Nanobody replacements against a HigA family antidote protein

The surface covered by this nanobody consisted of several helical segments and their connecting loops on the target, an addiction module antidote protein of the HigA family. It presented aromatic and aliphatic side chains, exposed backbone groups and a few charged residues. The structures and binding effects described here all came from computation, and none was measured.

Target sequence: MLPKFRIATHPGAILQAEFLKPMGITQAKLARSLQISLNRVNEMIRGKRGITPESALLLAAYFGNSPEFWMNLQAAHDLSQAREGMRKRPGGAVVRMKGRAGRAHGAD

Starting nanobody sequence: EVQLVESGGGLVQPGGSLTLSCAASGFTVSSANVAWYRQAPGKKRELVAGITGGGLTNYMDSVKGRFTISRDNAKNSVYLQMNSLRAEDTAVYYCATILTSGISSETVWGQGTLVTVSS

Co-folded model of the target and the binder:
């Protein structure tokens, strides 16, 4: 988990750099093995498409790791983007959090 | 402590065979991604063969049909069977794995084993 206000690495970049490239696996080979389109693989690698639970299950079966590995990477990425977006809002962090305890009122 | 130890290298004549072993400790190979790389003097390290945790194998074109990667879970080891060896296969051979922990990953390398193919 990255607690600072940084964008965590997209899981597709991890897939390419830490799994495909070191194992010499092309995007085309991965797409065939997972029985999904090459475009879907390419979009994941390029960061244009997130890792869904289905994709996480497929990747985990292919690489022998856990689906949670992929889902945790996706969650960290998504949360880091949301945190950065909240930091850039007028008035800083979370709008409407003016010292209230208790329930957040989530309308934005 | 995570380690990979290669063994089985040596001097062999062209056309000969060798089996390299990659013994793992500190983790299990049963669901690991393991690859063999080689590096000849003055050249970049290059992928030779890999086996995914799911059991799928991949080979560079020049070794396809001559080399076979396999895994033995009981011995916590990965092997590279090298047949029909050629002079250009002369290199130090390394095994490597990627270990993942949470959102972090690390590549672990063995120390290498020398294969020399010479008349």
């Amino acid at each position: 988990m990255l607690p600072k206000f940084r964008i965590a690495t997209h899981p597709g970049a991890i897939l390419q750099a830490e799994f495909l490239k070191p194992m010499g696996i092309t995007q085309a080979k991965l797409a065939r093995s997972l029985q999904i389109s090459l475009n879907r693989v390419n979009e994941m690698i390029r960061g244009k498409r997130g890792i869904t639970p289905e994709s996480a299950l497929l990747l985990a079966a292919y690489f022998g790791n856990s689906p949670e590995f992929w889902m945790n990477l996706q969650a960290a990425h998504d949360l880091s983007q949301a945190r950065e977006g909240m930091r850039k809002r007028p008035g800083g962090a979370v709008v409407r959090m003016k010292g209230r305890a208790g329930r957040a009122h989530g309308a934005d | 402590e995570v380690q990979l130890v290669e063994s089985g290298g040596g001097l062999v004549q062209p056309g000969g065979s060798l089996t390299l072993s990659c013994a793992a400790s500190g983790f299990t190979v049963s669901s690991a991604n393991v690859a063999w790389y080689r590096q000849a003097p003055g050249k970049k390290r290059e992928l030779v063969a890999g086996i995914t945790g799911g059991g799928l194998t991949n080979y560079m074109d020049s070794v396809k049909g001559r080399f076979t990667i396999s895994r033995d879970n009981a011995k916590n080891s990965v092997y590279l069977q090298m047949n029909s060896l050629r002079a250009e296969d002369t290199a130090v051979y390394y095994c490597a794995t990627i270990l993942t922990s949470g959102i972090s990953s690390e590549t672990v390398w063995g120390q290498g084993t020398l294969v020399t193919v010479s008349s």

Residues were numbered sequentially along each chain, not by an antibody scheme. Each candidate carried one replacement and was compared with the reference, the best design up to that point.

1. Asn33Asp, in CDR1, was strongly disfavored by the calculation. The asparagine had rested against target Met23 and Phe63, whereas the aspartate variant could not be placed reliably. The two side chains are similar in shape, so the likely cost was putting a negative charge beside hydrophobic neighbors.

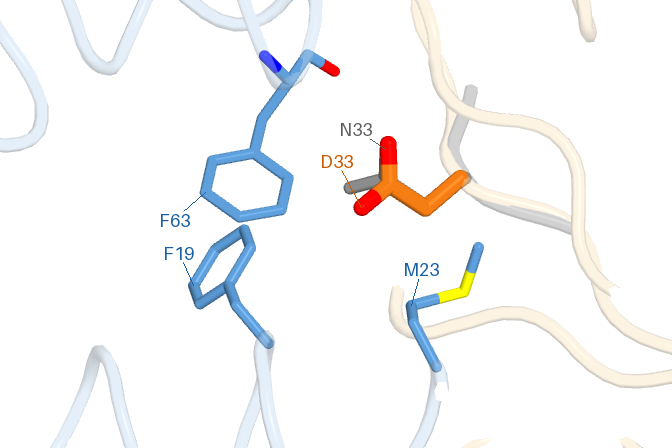
Asn33Asp is overlaid on the reference pose, with the old side chain in gray, the new one in orange and target Phe19, Met23 and Phe63 in blue. These views use one predicted model apiece and draw its polar contacts as dashes; some don't hold up in repeat predictions, and the text doesn't count them.

2. Thr52Trp, in CDR2, underperformed in silico by a wide margin. The threonine had hydrogen-bonded to the backbone of target Tyr62 while fitting against Tyr62 and Phe63. With tryptophan, no dependable binding geometry emerged, probably because the indole was too large for that space and lacked the hydroxyl.

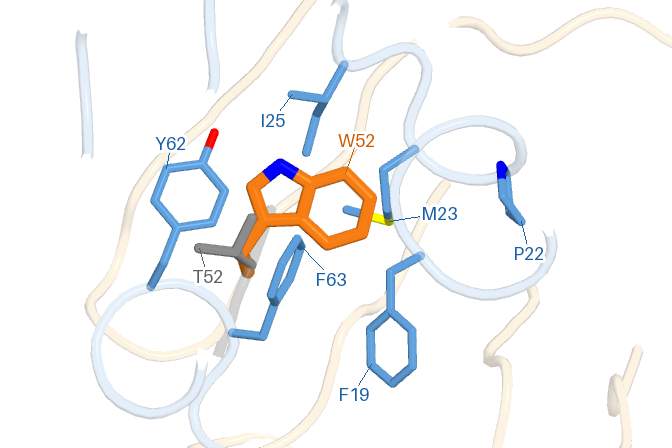
Thr52Trp is overlaid on the reference pose among target Phe19, Pro22, Met23, Ile25, Tyr62 and Phe63.

3. With Asn58Asp, also in CDR2, the modelled interaction got weaker. The asparagine had formed hydrogen bonds to target Lys29 and to the backbone of Met23 and Gly24. The variant's placement was uncertain, but a plausible cause was that aspartate, unlike an amide, cannot donate hydrogen bonds to backbone carbonyls.

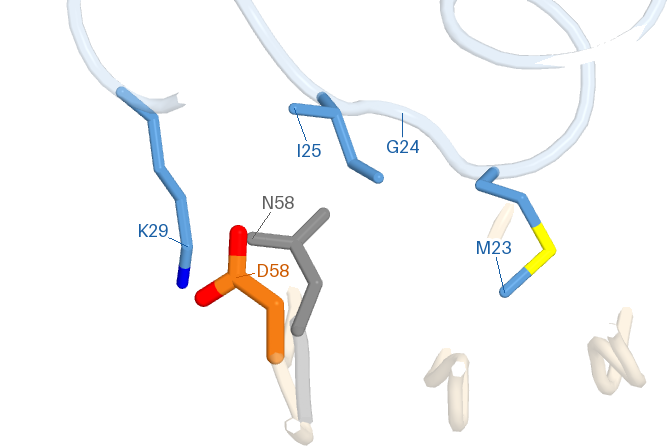
Asn58Asp is shown with target Met23, Gly24, Ile25 and Lys29.

4. Gly54Asn came out about level with the reference and was not kept. This CDR2 glycine had made a main-chain hydrogen bond with the backbone of target Tyr62, and asparagine simply leaned against that residue. Binder Thr52 lost its bond to Tyr62 and its contact with Phe63, and binder Thr100 lost target Phe19. The contacts did not explain why these losses cost so little.

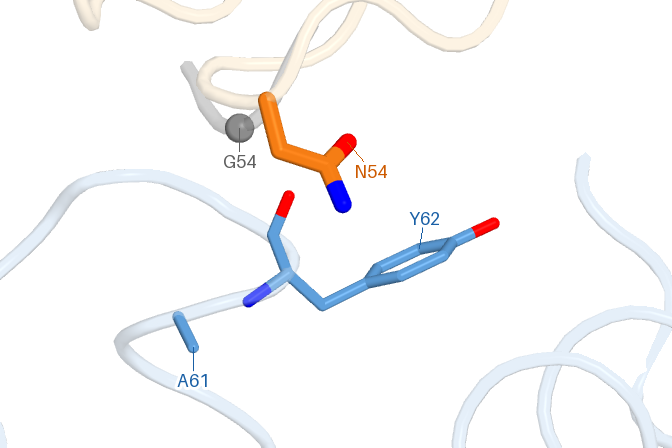
Gly54Asn is shown beside target Ala61 and Tyr62.

5. Ser105Val, in CDR3, outperformed the reference in silico. Serine had only grazed target Glu18, while valine settled against both Glu18 and Phe69. Its branched hydrocarbon probably suited the aromatic ring and the aliphatic stem of the glutamate, outweighing the contacts lost between binder Ile98 and target Pro22 and between binder Thr100 and target Phe19. This became the reference, and all later candidates carried Val105.

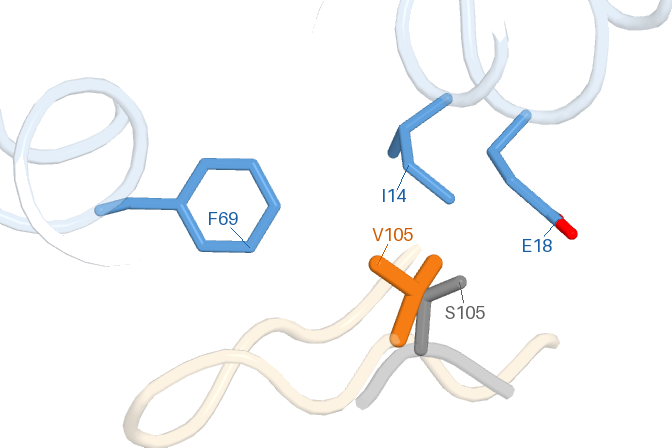
Ser105Val is shown with target Ile14, Glu18 and Phe69.

6. Ser31Met, in CDR1, left the modelled interaction essentially unchanged, and serine stayed. Both side chains lay against target Gly64, in a loop. The extra length of methionine found no further partner.

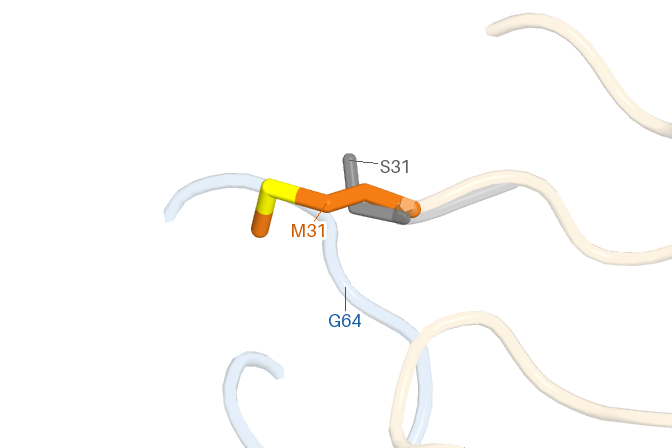
Ser31Met is shown next to target Gly64.

7. The calculation disfavored Asn33Ile. In the current reference, the asparagine contacted target Met23 and Phe63 and also hydrogen-bonded to the Phe63 backbone. Isoleucine kept the packing and reached target Phe19, but the hydrogen bond disappeared, as did the contact of binder Ser31 with Gly64. More hydrophobic contact apparently could not replace the fit of a small, neutral amide.

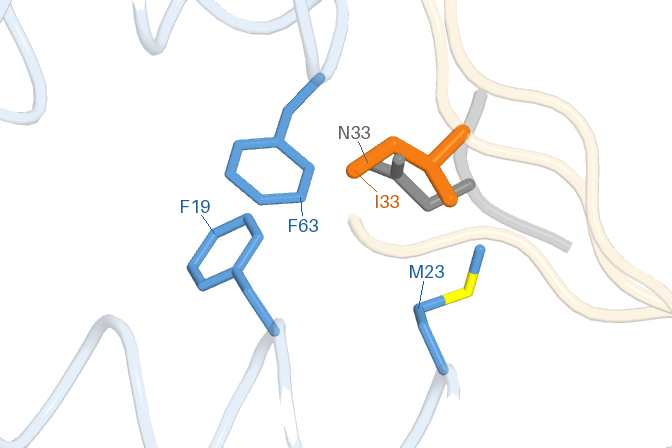
Asn33Ile is shown with target Phe19, Met23 and Phe63.

8. Ser31Asp was neither favored nor disfavored, so the reference stood. Aspartate met target Gly64 as serine had, and binder Ile98 gained a contact with target Met23. The charge that had been so costly at position 33 was tolerated here, perhaps because it could stay in water.

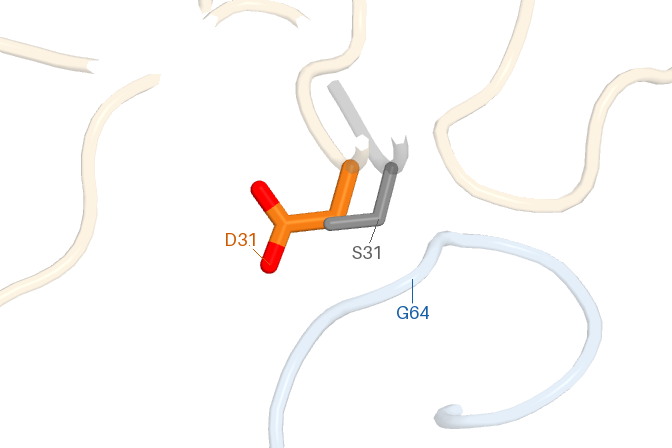
Ser31Asp is shown beside target Gly64.

9. Ser31Ala performed on a par with the reference in silico and was not adopted. Alanine preserved the contact with target Gly64, suggesting that the serine hydroxyl contributed little. Binder Leu47 picked up target Gly24 and binder Ile98 picked up Met23, without a clear benefit.

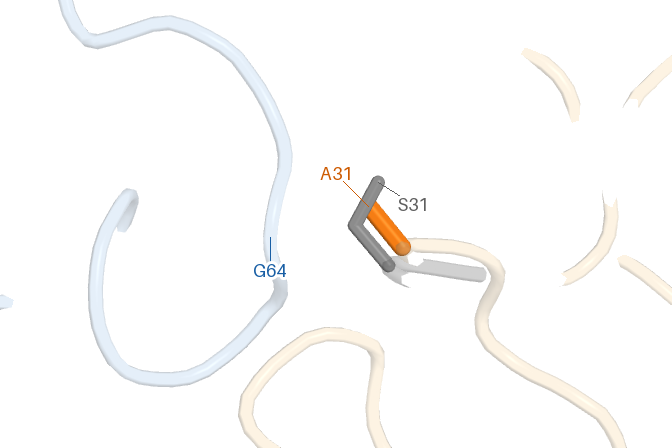
Ser31Ala is shown with target Gly64.

10. Asn58Asp, now in the Val105 background, again underperformed in silico. Aspartate formed a salt bridge with target Lys29 in place of the amide's hydrogen bonds to Lys29 and the Met23 and Gly24 backbone. The backbone of binder Thr57 also lost its bond to Lys29, although binder Ser31 gained one to the backbone of target Gly64. The charge pair seemed to be worth less than the neutral network it displaced.

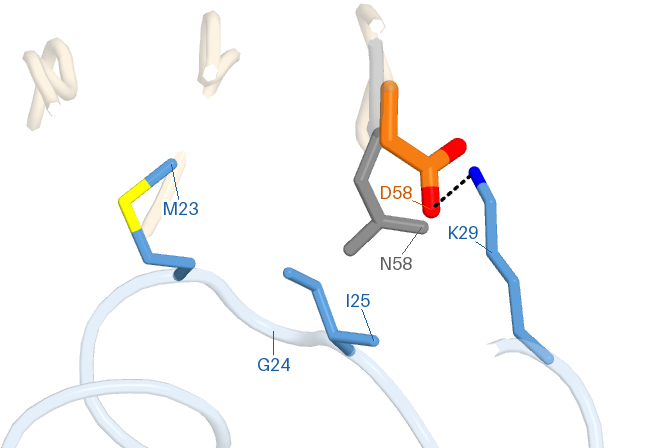
Asn58Asp in the Val105 background is shown with target Met23, Gly24, Ile25 and Lys29.

11. Asn33Tyr made the modelled interaction much weaker. Asparagine had fitted against target Met23 and Phe63 and bonded to the latter's backbone, but the tyrosine variant yielded no trustworthy arrangement. The ring was probably too bulky for a site that suited a compact amide.

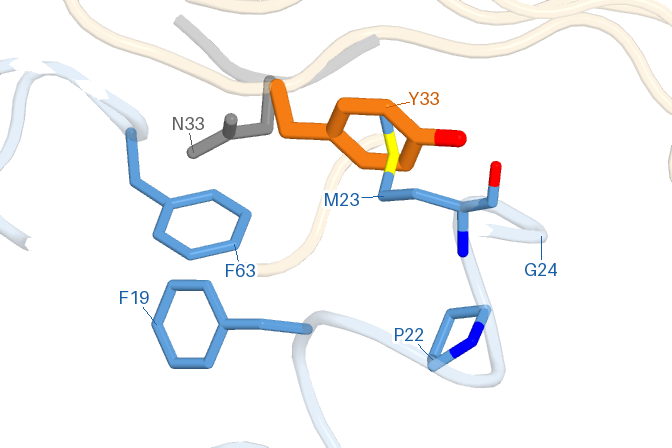
Asn33Tyr is overlaid on the reference pose near target Phe19, Pro22, Met23, Gly24 and Phe63.

12. Ser31Asn made no appreciable difference to the calculation and was set aside. Like serine and the other replacements there, asparagine sat against target Gly64. Since glycine offers no side chain to complement, this contact may have placed few demands on the binder.

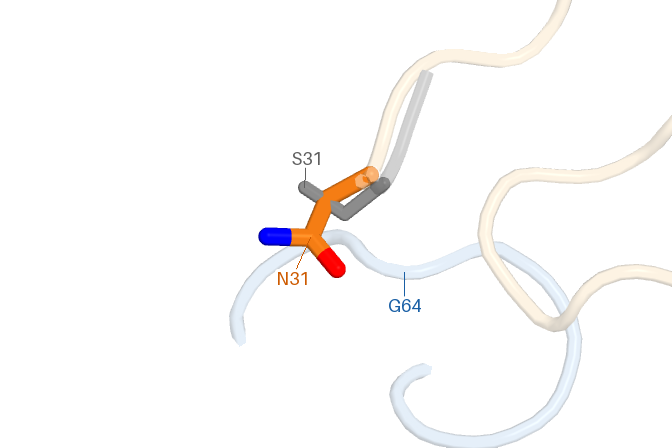
Ser31Asn is shown next to target Gly64.

13. Ser104Tyr, in CDR3, roughly matched the reference in silico and was not carried forward. Serine had just brushed target Phe69, and tyrosine made only glancing contact with Leu2 and Phe69. Elsewhere, binder Leu47 gained target Gly24 and binder Ile98 gained Met23. Unlike neighboring Val105, this side chain appeared to have little target surface to settle on.

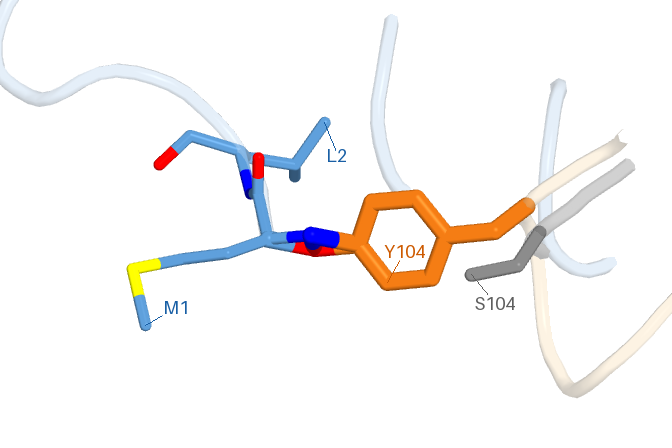
Ser104Tyr is shown with target Met1 and Leu2.

14. Gly53Tyr, in CDR2, was heavily disfavored by the calculation. Glycine had shared a backbone hydrogen bond with target Phe63. Tyrosine spread across target Ala61, Tyr62, Phe63 and Gly64 but gave up that bond. Binder Thr52 lost its bond to Tyr62 and its contact with Phe63, and binder Ser31 lost Gly64. The ring likely kept the two backbones from meeting closely.

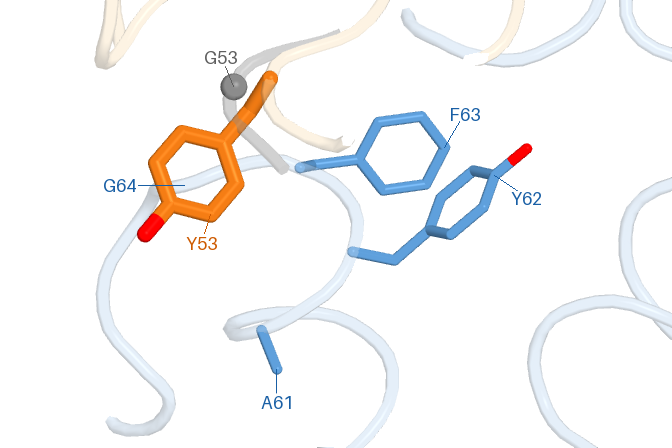
Gly53Tyr is shown against target Ala61, Tyr62, Phe63 and Gly64.

15. With Asn33Pro, the modelled interaction got far weaker. Proline retained target Met23 but lost both the packing and the hydrogen bond with Phe63. Binder Ser31 parted from target Gly64, while binder Leu56 gained a contact with Lys29. Besides removing the amide, proline may have distorted the CDR1 backbone.

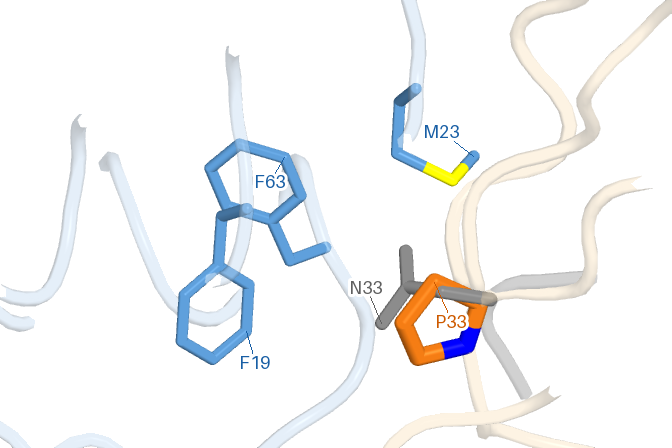
Asn33Pro is shown with target Phe19, Met23 and Phe63.

16. Leu56Ser, in CDR2, was favored by the calculation and became the reference. Leucine had simply lain against target Tyr62, whereas serine kept that contact and added a hydrogen bond to it. A small hydroxyl-bearing residue probably matched the polar side of the tyrosine better than a larger hydrocarbon did.

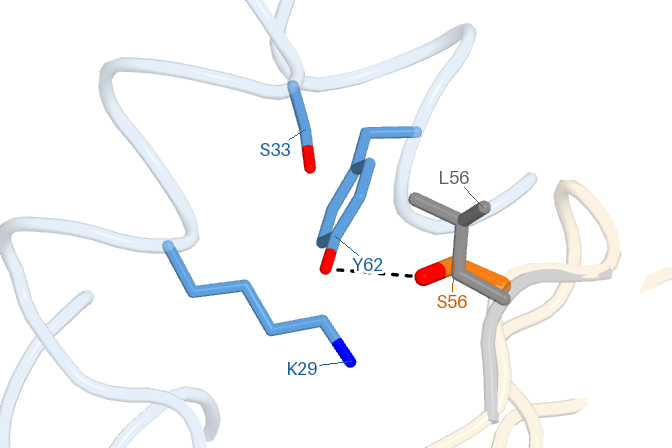
Leu56Ser is shown with target Lys29, Ser33 and Tyr62.

The best design overall was candidate 16, which combined Ser105Val and Leu56Ser. It far outperformed the starting nanobody in silico, and its interface was predicted with confidence.

Final nanobody sequence: EVQLVESGGGLVQPGGSLTLSCAASGFTVSSANVAWYRQAPGKKRELVAGITGGGSTNYMDSVKGRFTISRDNAKNSVYLQMNSLRAEDTAVYYCATILTSGISVETVWGQGTLVTVSS

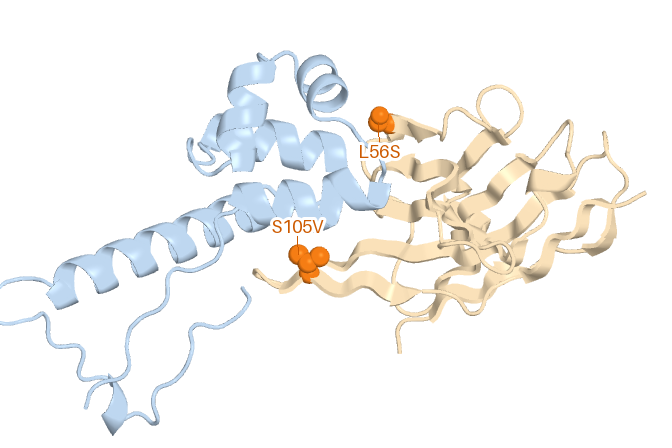
The whole final complex is shown with the target in pale blue, the binder in pale orange and the side chains from Leu56Ser and Ser105Val as orange spheres.

Against this target, the predictions favored compact residues that could hydrogen-bond to exposed backbone. Binder Asn33, Thr52 and Gly53 did so along target Tyr62 and Phe63, and Ser56 added a bond to Tyr62. Binder position 58 was better served by a neutral amide, linking target Met23, Gly24 and Lys29, than by an acid. Framework Tyr37 and Leu47 met target Pro22 and Met23, though neither was varied.

In CDR3, the predictions favored a small hydrophobic side chain at 105, against target Glu18 and Phe69. Binder Ile98, Thr100 and Ile103, also untested, covered target Phe19, Phe69, Asn72 and Leu73. Binder positions 31, 54 and 104 tolerated the replacements tried without gaining from them. The changes to avoid, by these calculations, were large aromatics at 52 or 53, aspartate at 58, and charged, hydrophobic, aromatic or proline substitutes for Asn33, even where the new side chain touched more of the target.